# Editing a nanobody against a helix-turn-helix protein

The target is a helix-turn-helix protein from Oxalobacteraceae, possibly a single domain of it: MNAEHSIPSTHTTELARLVNCLDELAFAALAGVKLTTLEAWRKRGEGPEYVLLGRSYLYPIAAVQAYIDRRVRKRTSIRAKDQLL

The starting binder is a 121-residue nanobody: EVQLVESGGGLVQPGGSLRLSCAASGSIENVIFMAWYRQAPGKGRELVAGIFSDGFTLYADSVKGRFTISRDNAKNTLYLQMNSLRPEDTAVYYCAFAEYDEDDNDVDNYWGQGTLVTVSS

A model of the two together, with the target as the first chain:
């Protein structure tokens, strides 16, 4: 596996948990988005606050929680297929 | 083909309890995240609780201390124990599984059809 092409490893995920963070694979799963979408969010300053530690993007769990809470309150756009009413 | 089937919804009085279940029919090899979402009438879908494959859990602030997410790793079955239910918990509850697709290097999401929970006095 070529780590430079951003395939998260089990090791990276475990290290992120040790510092109370989600790695990008874990956050992409939670957000229901592709990894490339998450990269685009970072470039536009969208999504939760994060830190770059070496070559790894880490999302502090507190930042993820705050982001979730803001999206619920703002009624941010949910894809049309996810809005049943 | 993978299908998720929710069960355990129903009508309950405020302060009551319900236990939701979500079972996958079919094979999902690399599940990394399982979660419950809910959608109340006229509102957007919101995360209720999620559990990662390493056992780490997240909860919406509105349900912390009242709801407990859990899973049966051997059967890819997801549960939500809902205690101290309130009228604002009334919604259709959906389960979702996220699979890491190694071939595409991406996440695939599977959704259930939903189960209605009504909390009314």
């Amino acid at each position: 596996m070529n780590a430079e092409h951003s395939i998260p490893s089990t090791h990276t995920t475990e290290l992120a948990r040790l510092v109370n963070c989600l790695d990008e694979l874990a956050f992409a799963a939670l957000a229901g988005v592709k990894l490339t979408t998450l990269e685009a969010w970072r470039k536009r300053g969208e999504g939760p606050e994060y830190v770059l530690l070496g070559r790894s993007y880490l999302y502090p769990i507190a930042a993820v929680q705050a982001y979730i809470d803001r999206r619920v309150r703002k009624r941010t756009s949910i894809r049309a297929k996810d809005q049943l009413l | 083909e993978v299908q998720l089937v929710e069960s355990g919804g129903g009508l309950v009085q405020p302060g009551g309890s319900l236990r939701l279940s979500c079972a996958a029919s079919g094979s999902i090899e690399n599940v990394i995240f399982m979660a419950w979402y809910r959608q109340a009438p006229g509102k957007g879908r919101e995360l209720v609780a999620g559990i990662f494959s390493d056992g780490f859990t997240l909860y919406a602030d509105s349900v912390k201390g009242r709801f407990t997410i859990s899973r049966d790793n051997a059967k890819n079955t997801l549960y939500l124990q809902m205690n101290s239910l309130r009228p604002e918990d009334t919604a259709v509850y959906y389960c979702a599984f996220a699979e890491y697709d190694e071939d595409d290097n991406d996440v695939d999401n599977y959704w259930g059809q939903g189960t209605l929970v009504t909390v009314s006095s």

The site combines a hydrophobic, largely helical patch (Leu22, Leu25, Ala26, Ala29, Leu30) with nearby Arg17, a loop from Gly32 to Lys34, and a helix carrying Ile61, Gln65, Ile68 and Asp69. Residues are numbered sequentially along each chain, without an antibody numbering scheme.

Every structure here is modeled, and every binding outcome is a prediction drawn from the modeled interface. Each design makes one edit to the reference, the best binder so far, which is initially the starting nanobody.

## Design 1: position 54

Serine in place of the binder's Asp54 is predicted to be damaging. The CDR2 aspartate forms a salt bridge with the target's Arg17, whereas the serine variant cannot be placed on the target reliably. Losing the charge pair is the likely cause.

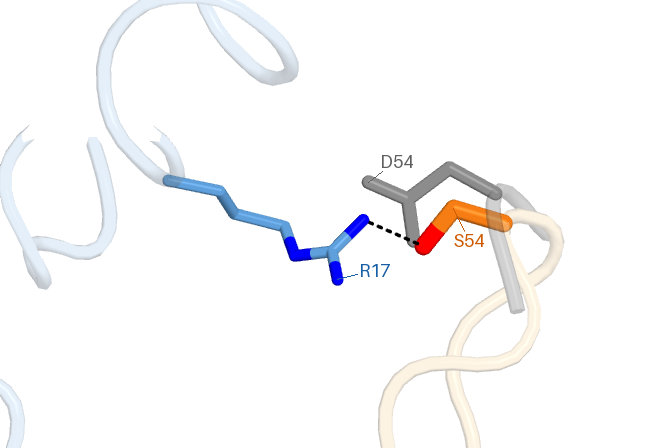
Serine in place of Asp54 near Arg17, with the old side chain gray, the new one orange and target residues blue. Throughout, dashed lines are the polar contacts of just the one model drawn; the discussion ignores those that don't recur across predictions.

## Design 2: position 56

Tyrosine in place of Phe56 is predicted to be tolerated. Either ring at this CDR2 position lies against the target's Arg17 and Ile61, so the added hydroxyl seems to fit without contributing. The reference keeps phenylalanine.

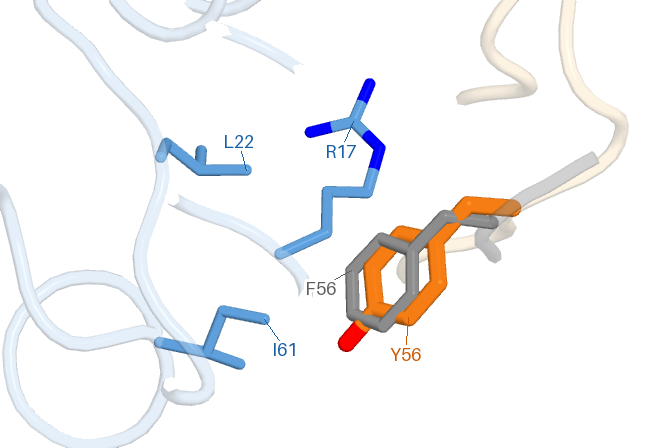
Tyrosine in place of Phe56, with target Arg17, Leu22 and Ile61.

## Design 3: position 100

With phenylalanine in place of Tyr100, the model finds binding about as likely as before. The CDR3 ring still rests on the target's Leu25, suggesting that this hydrophobic contact has no need of the hydroxyl. The edit is not kept.

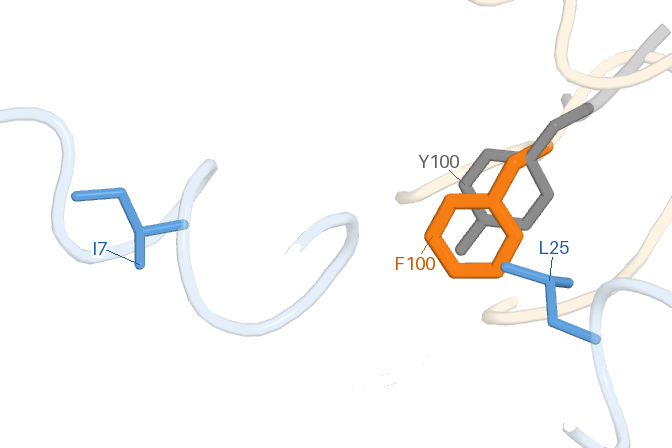
Phenylalanine in place of Tyr100, with target Ile7 and Leu25.

## Design 4: position 56

Isoleucine in place of Phe56 is expected to hurt. The ring's contacts with target Arg17 and Ile61 give way to an uncertain binding arrangement. Isoleucine is also hydrophobic, but it branches right beside the backbone, a shape that may fit poorly here.

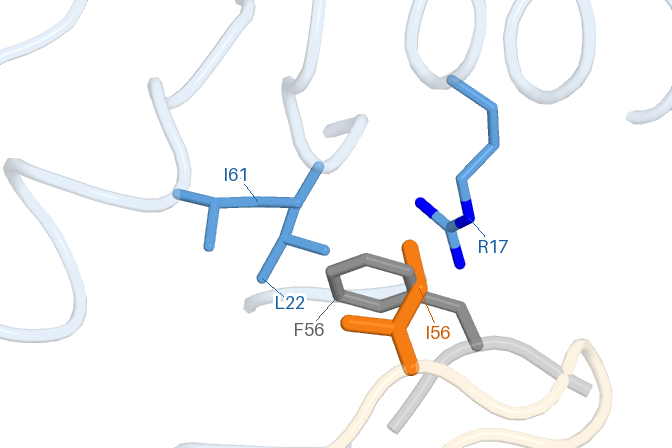
Isoleucine in place of Phe56, with target Arg17, Leu22 and Ile61.

## Design 5: position 105

Aspartate in place of Asn105 makes little predicted difference. The binder shifts on the target, but both versions of this CDR3 residue only graze the target's Leu35. The new charge finds no partner, and the reference stands.

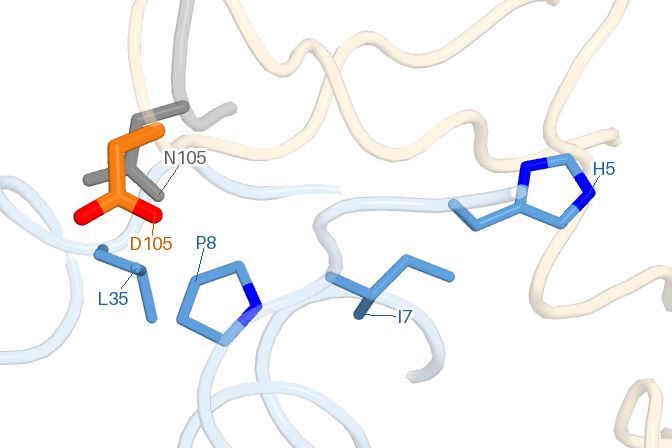
Aspartate in place of Asn105, with target His5, Ile7, Pro8 and Leu35.

## Design 6: position 98

Isoleucine in place of Ala98 makes the binder less likely to bind, by the model. In the reference, this CDR3 alanine meets the target's Ala29. With isoleucine, no dependable complex emerges, perhaps because the larger side chain holds the surfaces apart.

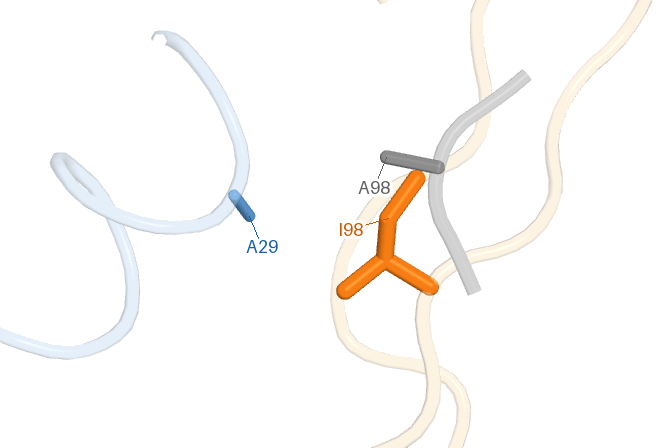
Isoleucine in place of Ala98, with target Ala29.

## Design 7: position 52

Methionine in place of Phe52 is predicted to be damaging. The CDR2 ring covers the target's Leu22 and Ala26, and without it the model settles on no clear arrangement. A flexible chain is probably a poor substitute for a broad, rigid face.

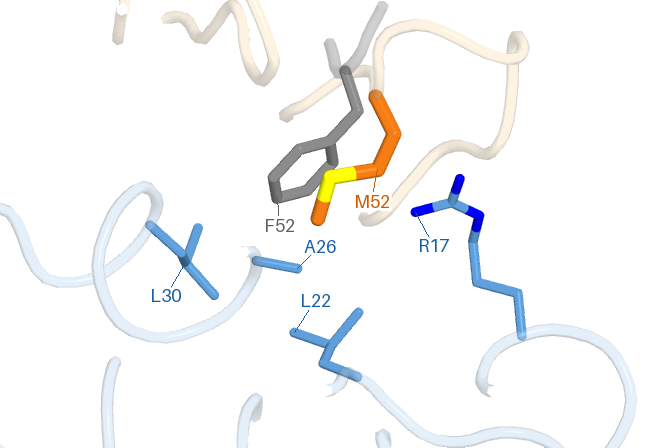
Methionine in place of Phe52, with target Arg17, Leu22, Ala26 and Leu30.

## Design 8: position 108

Valine in place of Asp108 is expected neither to help nor to hurt. Neither residue at this CDR3 position makes a lasting contact with the target, which may be why such different chemistry passes unnoticed. Aspartate stays.

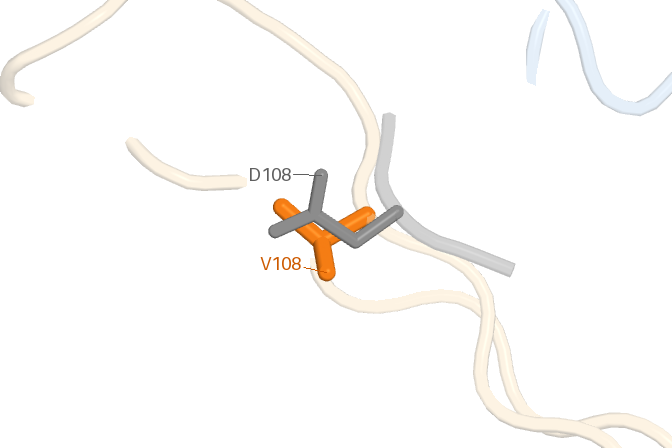
Valine in place of Asp108, with no target residue near enough to draw.

## Design 9: position 54

Tyrosine in place of Asp54 is expected to hurt. The salt bridge to target Arg17 is forfeited, and the binder's placement becomes uncertain. Since a small neutral residue and a large one both fall short, the negative charge seems to be what matters.

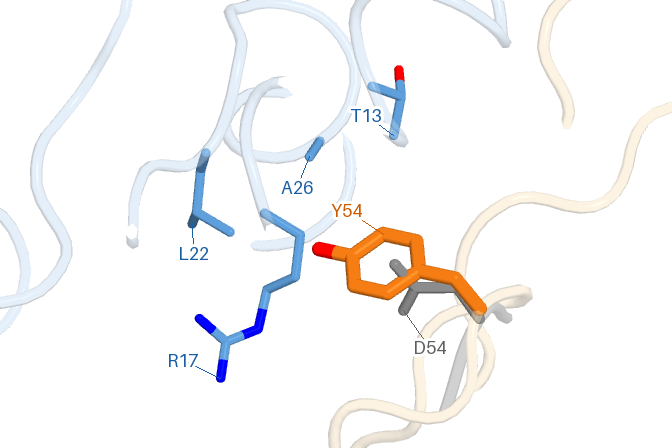
Tyrosine in place of Asp54, with target Thr13, Arg17, Leu22 and Ala26.

## Design 10: position 109

Histidine in place of Asn109 is predicted to be advantageous. The CDR3 asparagine lies against the target's Gly32. Histidine keeps that contact, reaches Val33 and hydrogen-bonds to the backbone of Ala29. A ring with polar nitrogens plausibly suits this spot because it can both cover a surface and bond to exposed backbone.

Contacts also appear farther away. The binder's Leu47 meets the target's Ile68, while binder Tyr59 and Asp61 form backbone hydrogen bonds with target Gln65 and Asp69, respectively. The gain may therefore reflect better seating of the whole nanobody. This design becomes the reference.

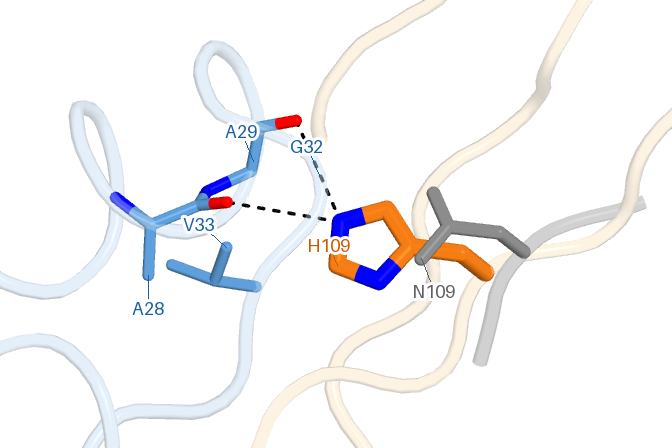
Histidine in place of Asn109, with target Ala28, Ala29, Gly32 and Val33.

## Design 11: position 99

With phenylalanine in place of Glu99, the binder is more likely to bind, by the model. Neither side chain touches the target consistently, so the contacts do not explain the gain. An effect on the shape or charge of CDR3 is possible. The edit joins His109 in the reference.

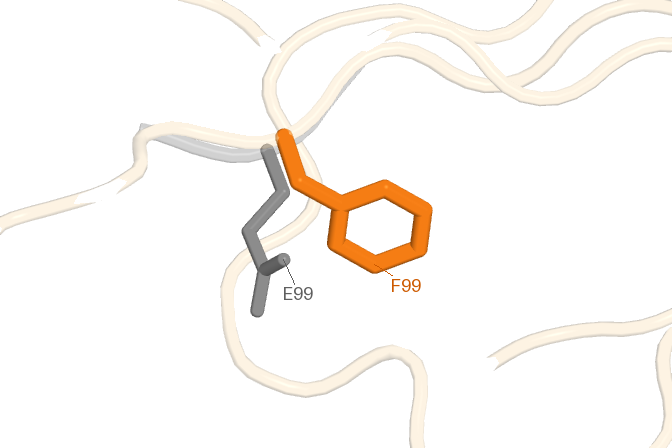
Phenylalanine in place of Glu99, with no target residue near enough to draw.

## Design 12: position 33

Leucine in place of Phe33 is predicted to be tolerated. It preserves the CDR1 contacts with target Ala29 and Leu30, so a hydrophobic side chain appears sufficient without an aromatic ring. The reference is unchanged.

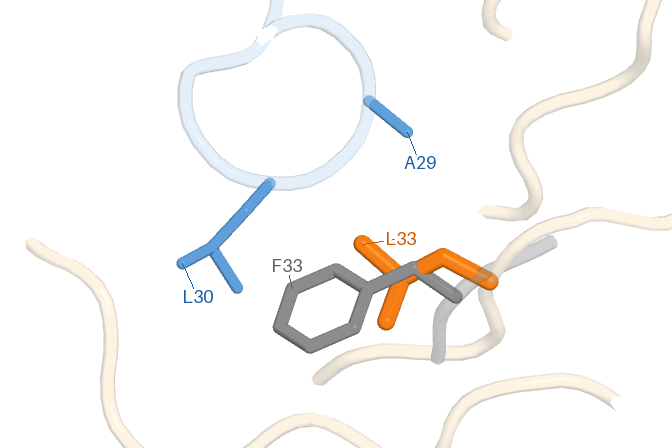
Leucine in place of Phe33, with target Ala29 and Leu30.

## Design 13: position 98

Valine in place of Ala98 is expected to hurt. Valine still touches the target's Ala29, but the binder's Val107 loses contact with that residue, and its Leu47 parts from target Ile68. Together with the isoleucine result, this suggests that branched bulk here keeps the rest of the interface from closing.

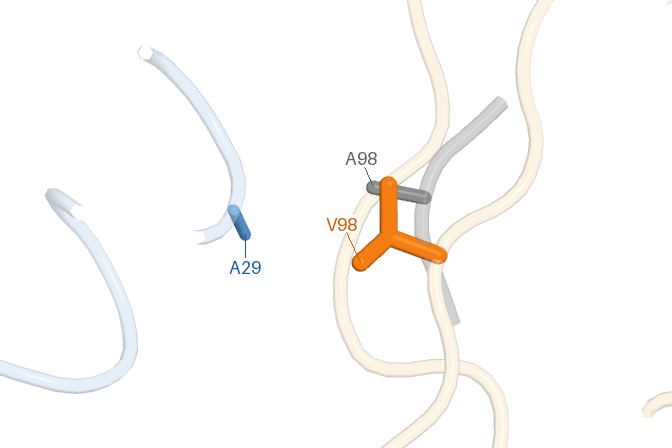
Valine in place of Ala98, with target Ala29.

## Design 14: position 59

Asparagine in place of Tyr59 leaves predicted binding about level. This CDR2 residue hydrogen-bonds to the target's Gln65 through its backbone, and the bond survives the change of side chain. Neighboring Leu58 gains a contact with target Ile68, to no evident benefit. Tyrosine is retained.

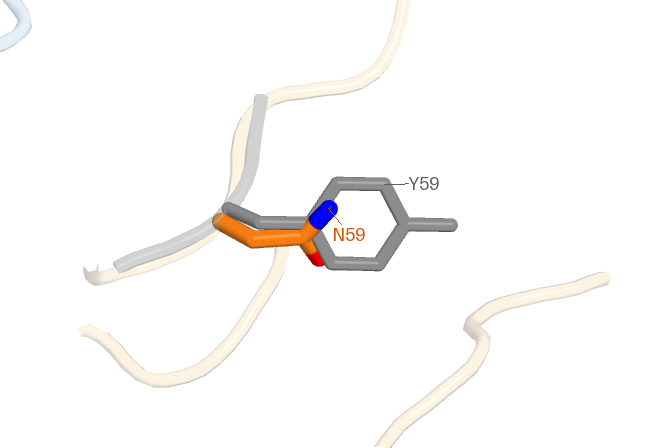
Asparagine in place of Tyr59, with no target residue near enough to draw.

## Design 15: position 108

Asparagine in place of Asp108 is predicted to be tolerated. In the current reference, unlike the starting binder, Asp108 forms a salt bridge with the target's Lys34. Asparagine offers a hydrogen bond to the same lysine, which apparently serves about as well. The edit is not carried forward.

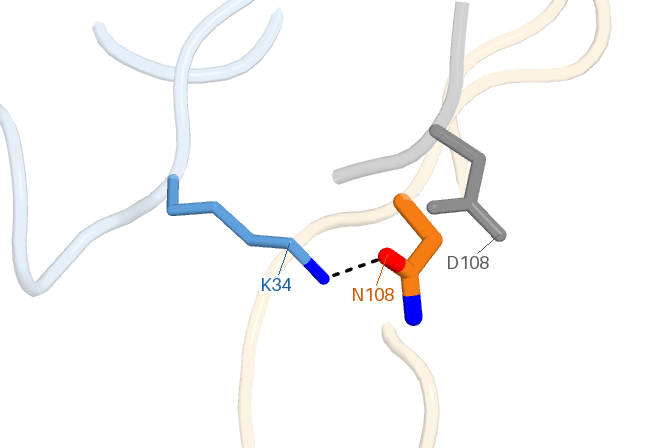
Asparagine in place of Asp108, with target Lys34.

## Design 16: position 52

Leucine in place of Phe52 makes binding less likely, by the model. The ring now spans target Arg17, Leu22, Ala26 and Leu30, whereas leucine loses Leu30 and only brushes the others. As with methionine, hydrophobicity alone seems insufficient without the breadth of the ring.

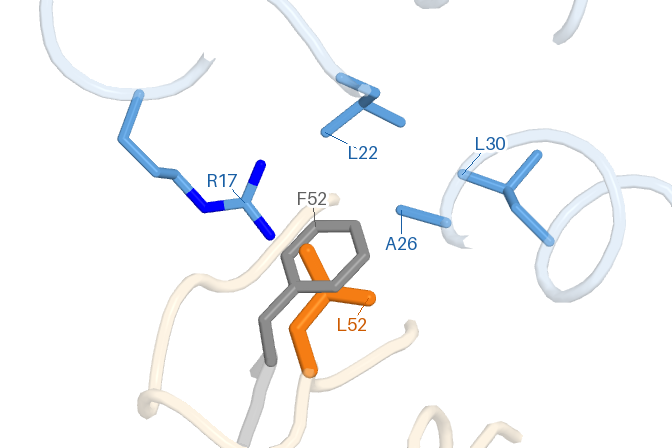
Leucine in place of Phe52, with target Arg17, Leu22, Ala26 and Leu30.

## Design 17: position 56

Leucine in place of Phe56 is expected to help. In the current reference the phenylalanine contacts the target's Ile61, while leucine lies against Arg17, whose side chain has a hydrocarbon stretch suited to such contact. Like both aromatic residues, leucine branches farther from the backbone than isoleucine does. That may explain the contrast, although isoleucine was tried in an earlier reference. This design becomes the reference.

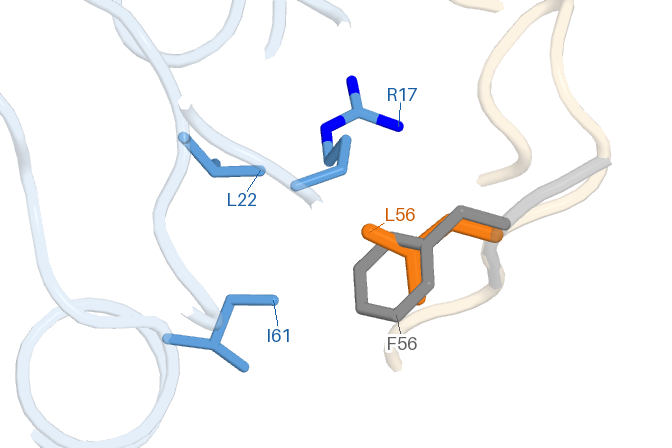
Leucine in place of Phe56, with target Arg17, Leu22 and Ile61.

## Design 18: position 106

Tryptophan in place of Asp106 is predicted to be severely damaging. The CDR3 aspartate nestles against target Lys34 and Leu35 and hydrogen-bonds to the Leu35 backbone. Tryptophan merely skims Leu35.

The loss spreads along the binder's loop. Val107 gives up its backbone hydrogen bond to target Lys34, Asp108 its salt bridge to that lysine, and His109 its contact with target Val33. The bulky ring probably dislodges a stretch that the small polar residue helps hold in place.

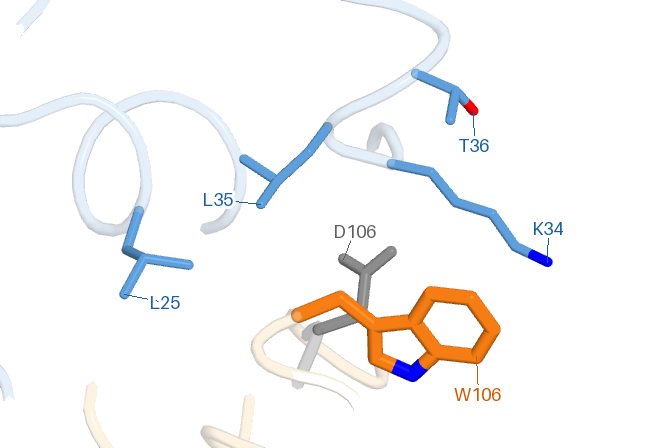
Tryptophan in place of Asp106, with target Leu25, Lys34, Leu35 and Thr36.

## The resulting binder

The best binder is design 17, which carries leucine in place of Phe56, phenylalanine in place of Glu99 and histidine in place of Asn109. It is predicted to be far more likely to bind than the starting nanobody, and its interface is modeled with confidence.

Its sequence is: EVQLVESGGGLVQPGGSLRLSCAASGSIENVIFMAWYRQAPGKGRELVAGIFSDGLTLYADSVKGRFTISRDNAKNTLYLQMNSLRPEDTAVYYCAFAFYDEDDNDVDHYWGQGTLVTVSS

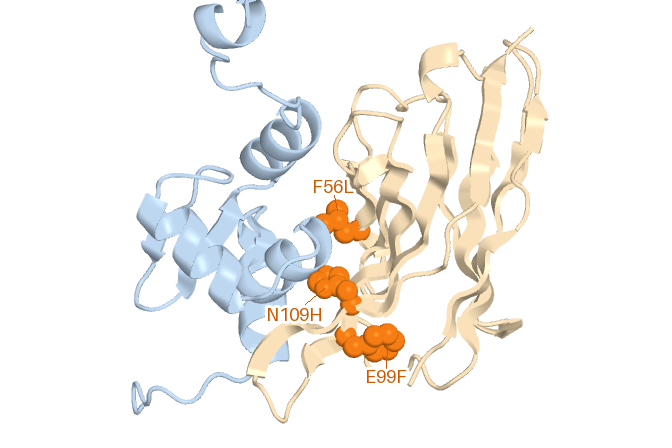
The final complex, with the target pale blue, the binder pale orange and the side chains that differ from the start as orange spheres.

## What the target wants from a binder

Over the target's hydrophobic patch, the predictions favor close, well-shaped coverage: a broad ring at binder position 52, a small alanine at 98, and hydrophobic residues at 33 and 100, where there is some latitude. Beside the target's Arg17, they favor a negative charge at binder position 54 and leucine at 56.

Along the target's stretch from Ala29 to Leu35, they favor side chains that can hydrogen-bond to backbone, namely the binder's Asp106 and His109. Position 108 can pair with target Lys34 through either aspartate or asparagine. Phenylalanine at binder position 99 is also favored, for reasons the contacts leave open. The target's helix from Gln65 to Asp69 is held largely by backbone hydrogen bonds and the binder's Leu47.

The edits to avoid, by these predictions, are removing the charge at 54, trading the ring at 52 for an aliphatic chain, placing isoleucine at 56, adding branched bulk at 98 and, especially, putting tryptophan at 106.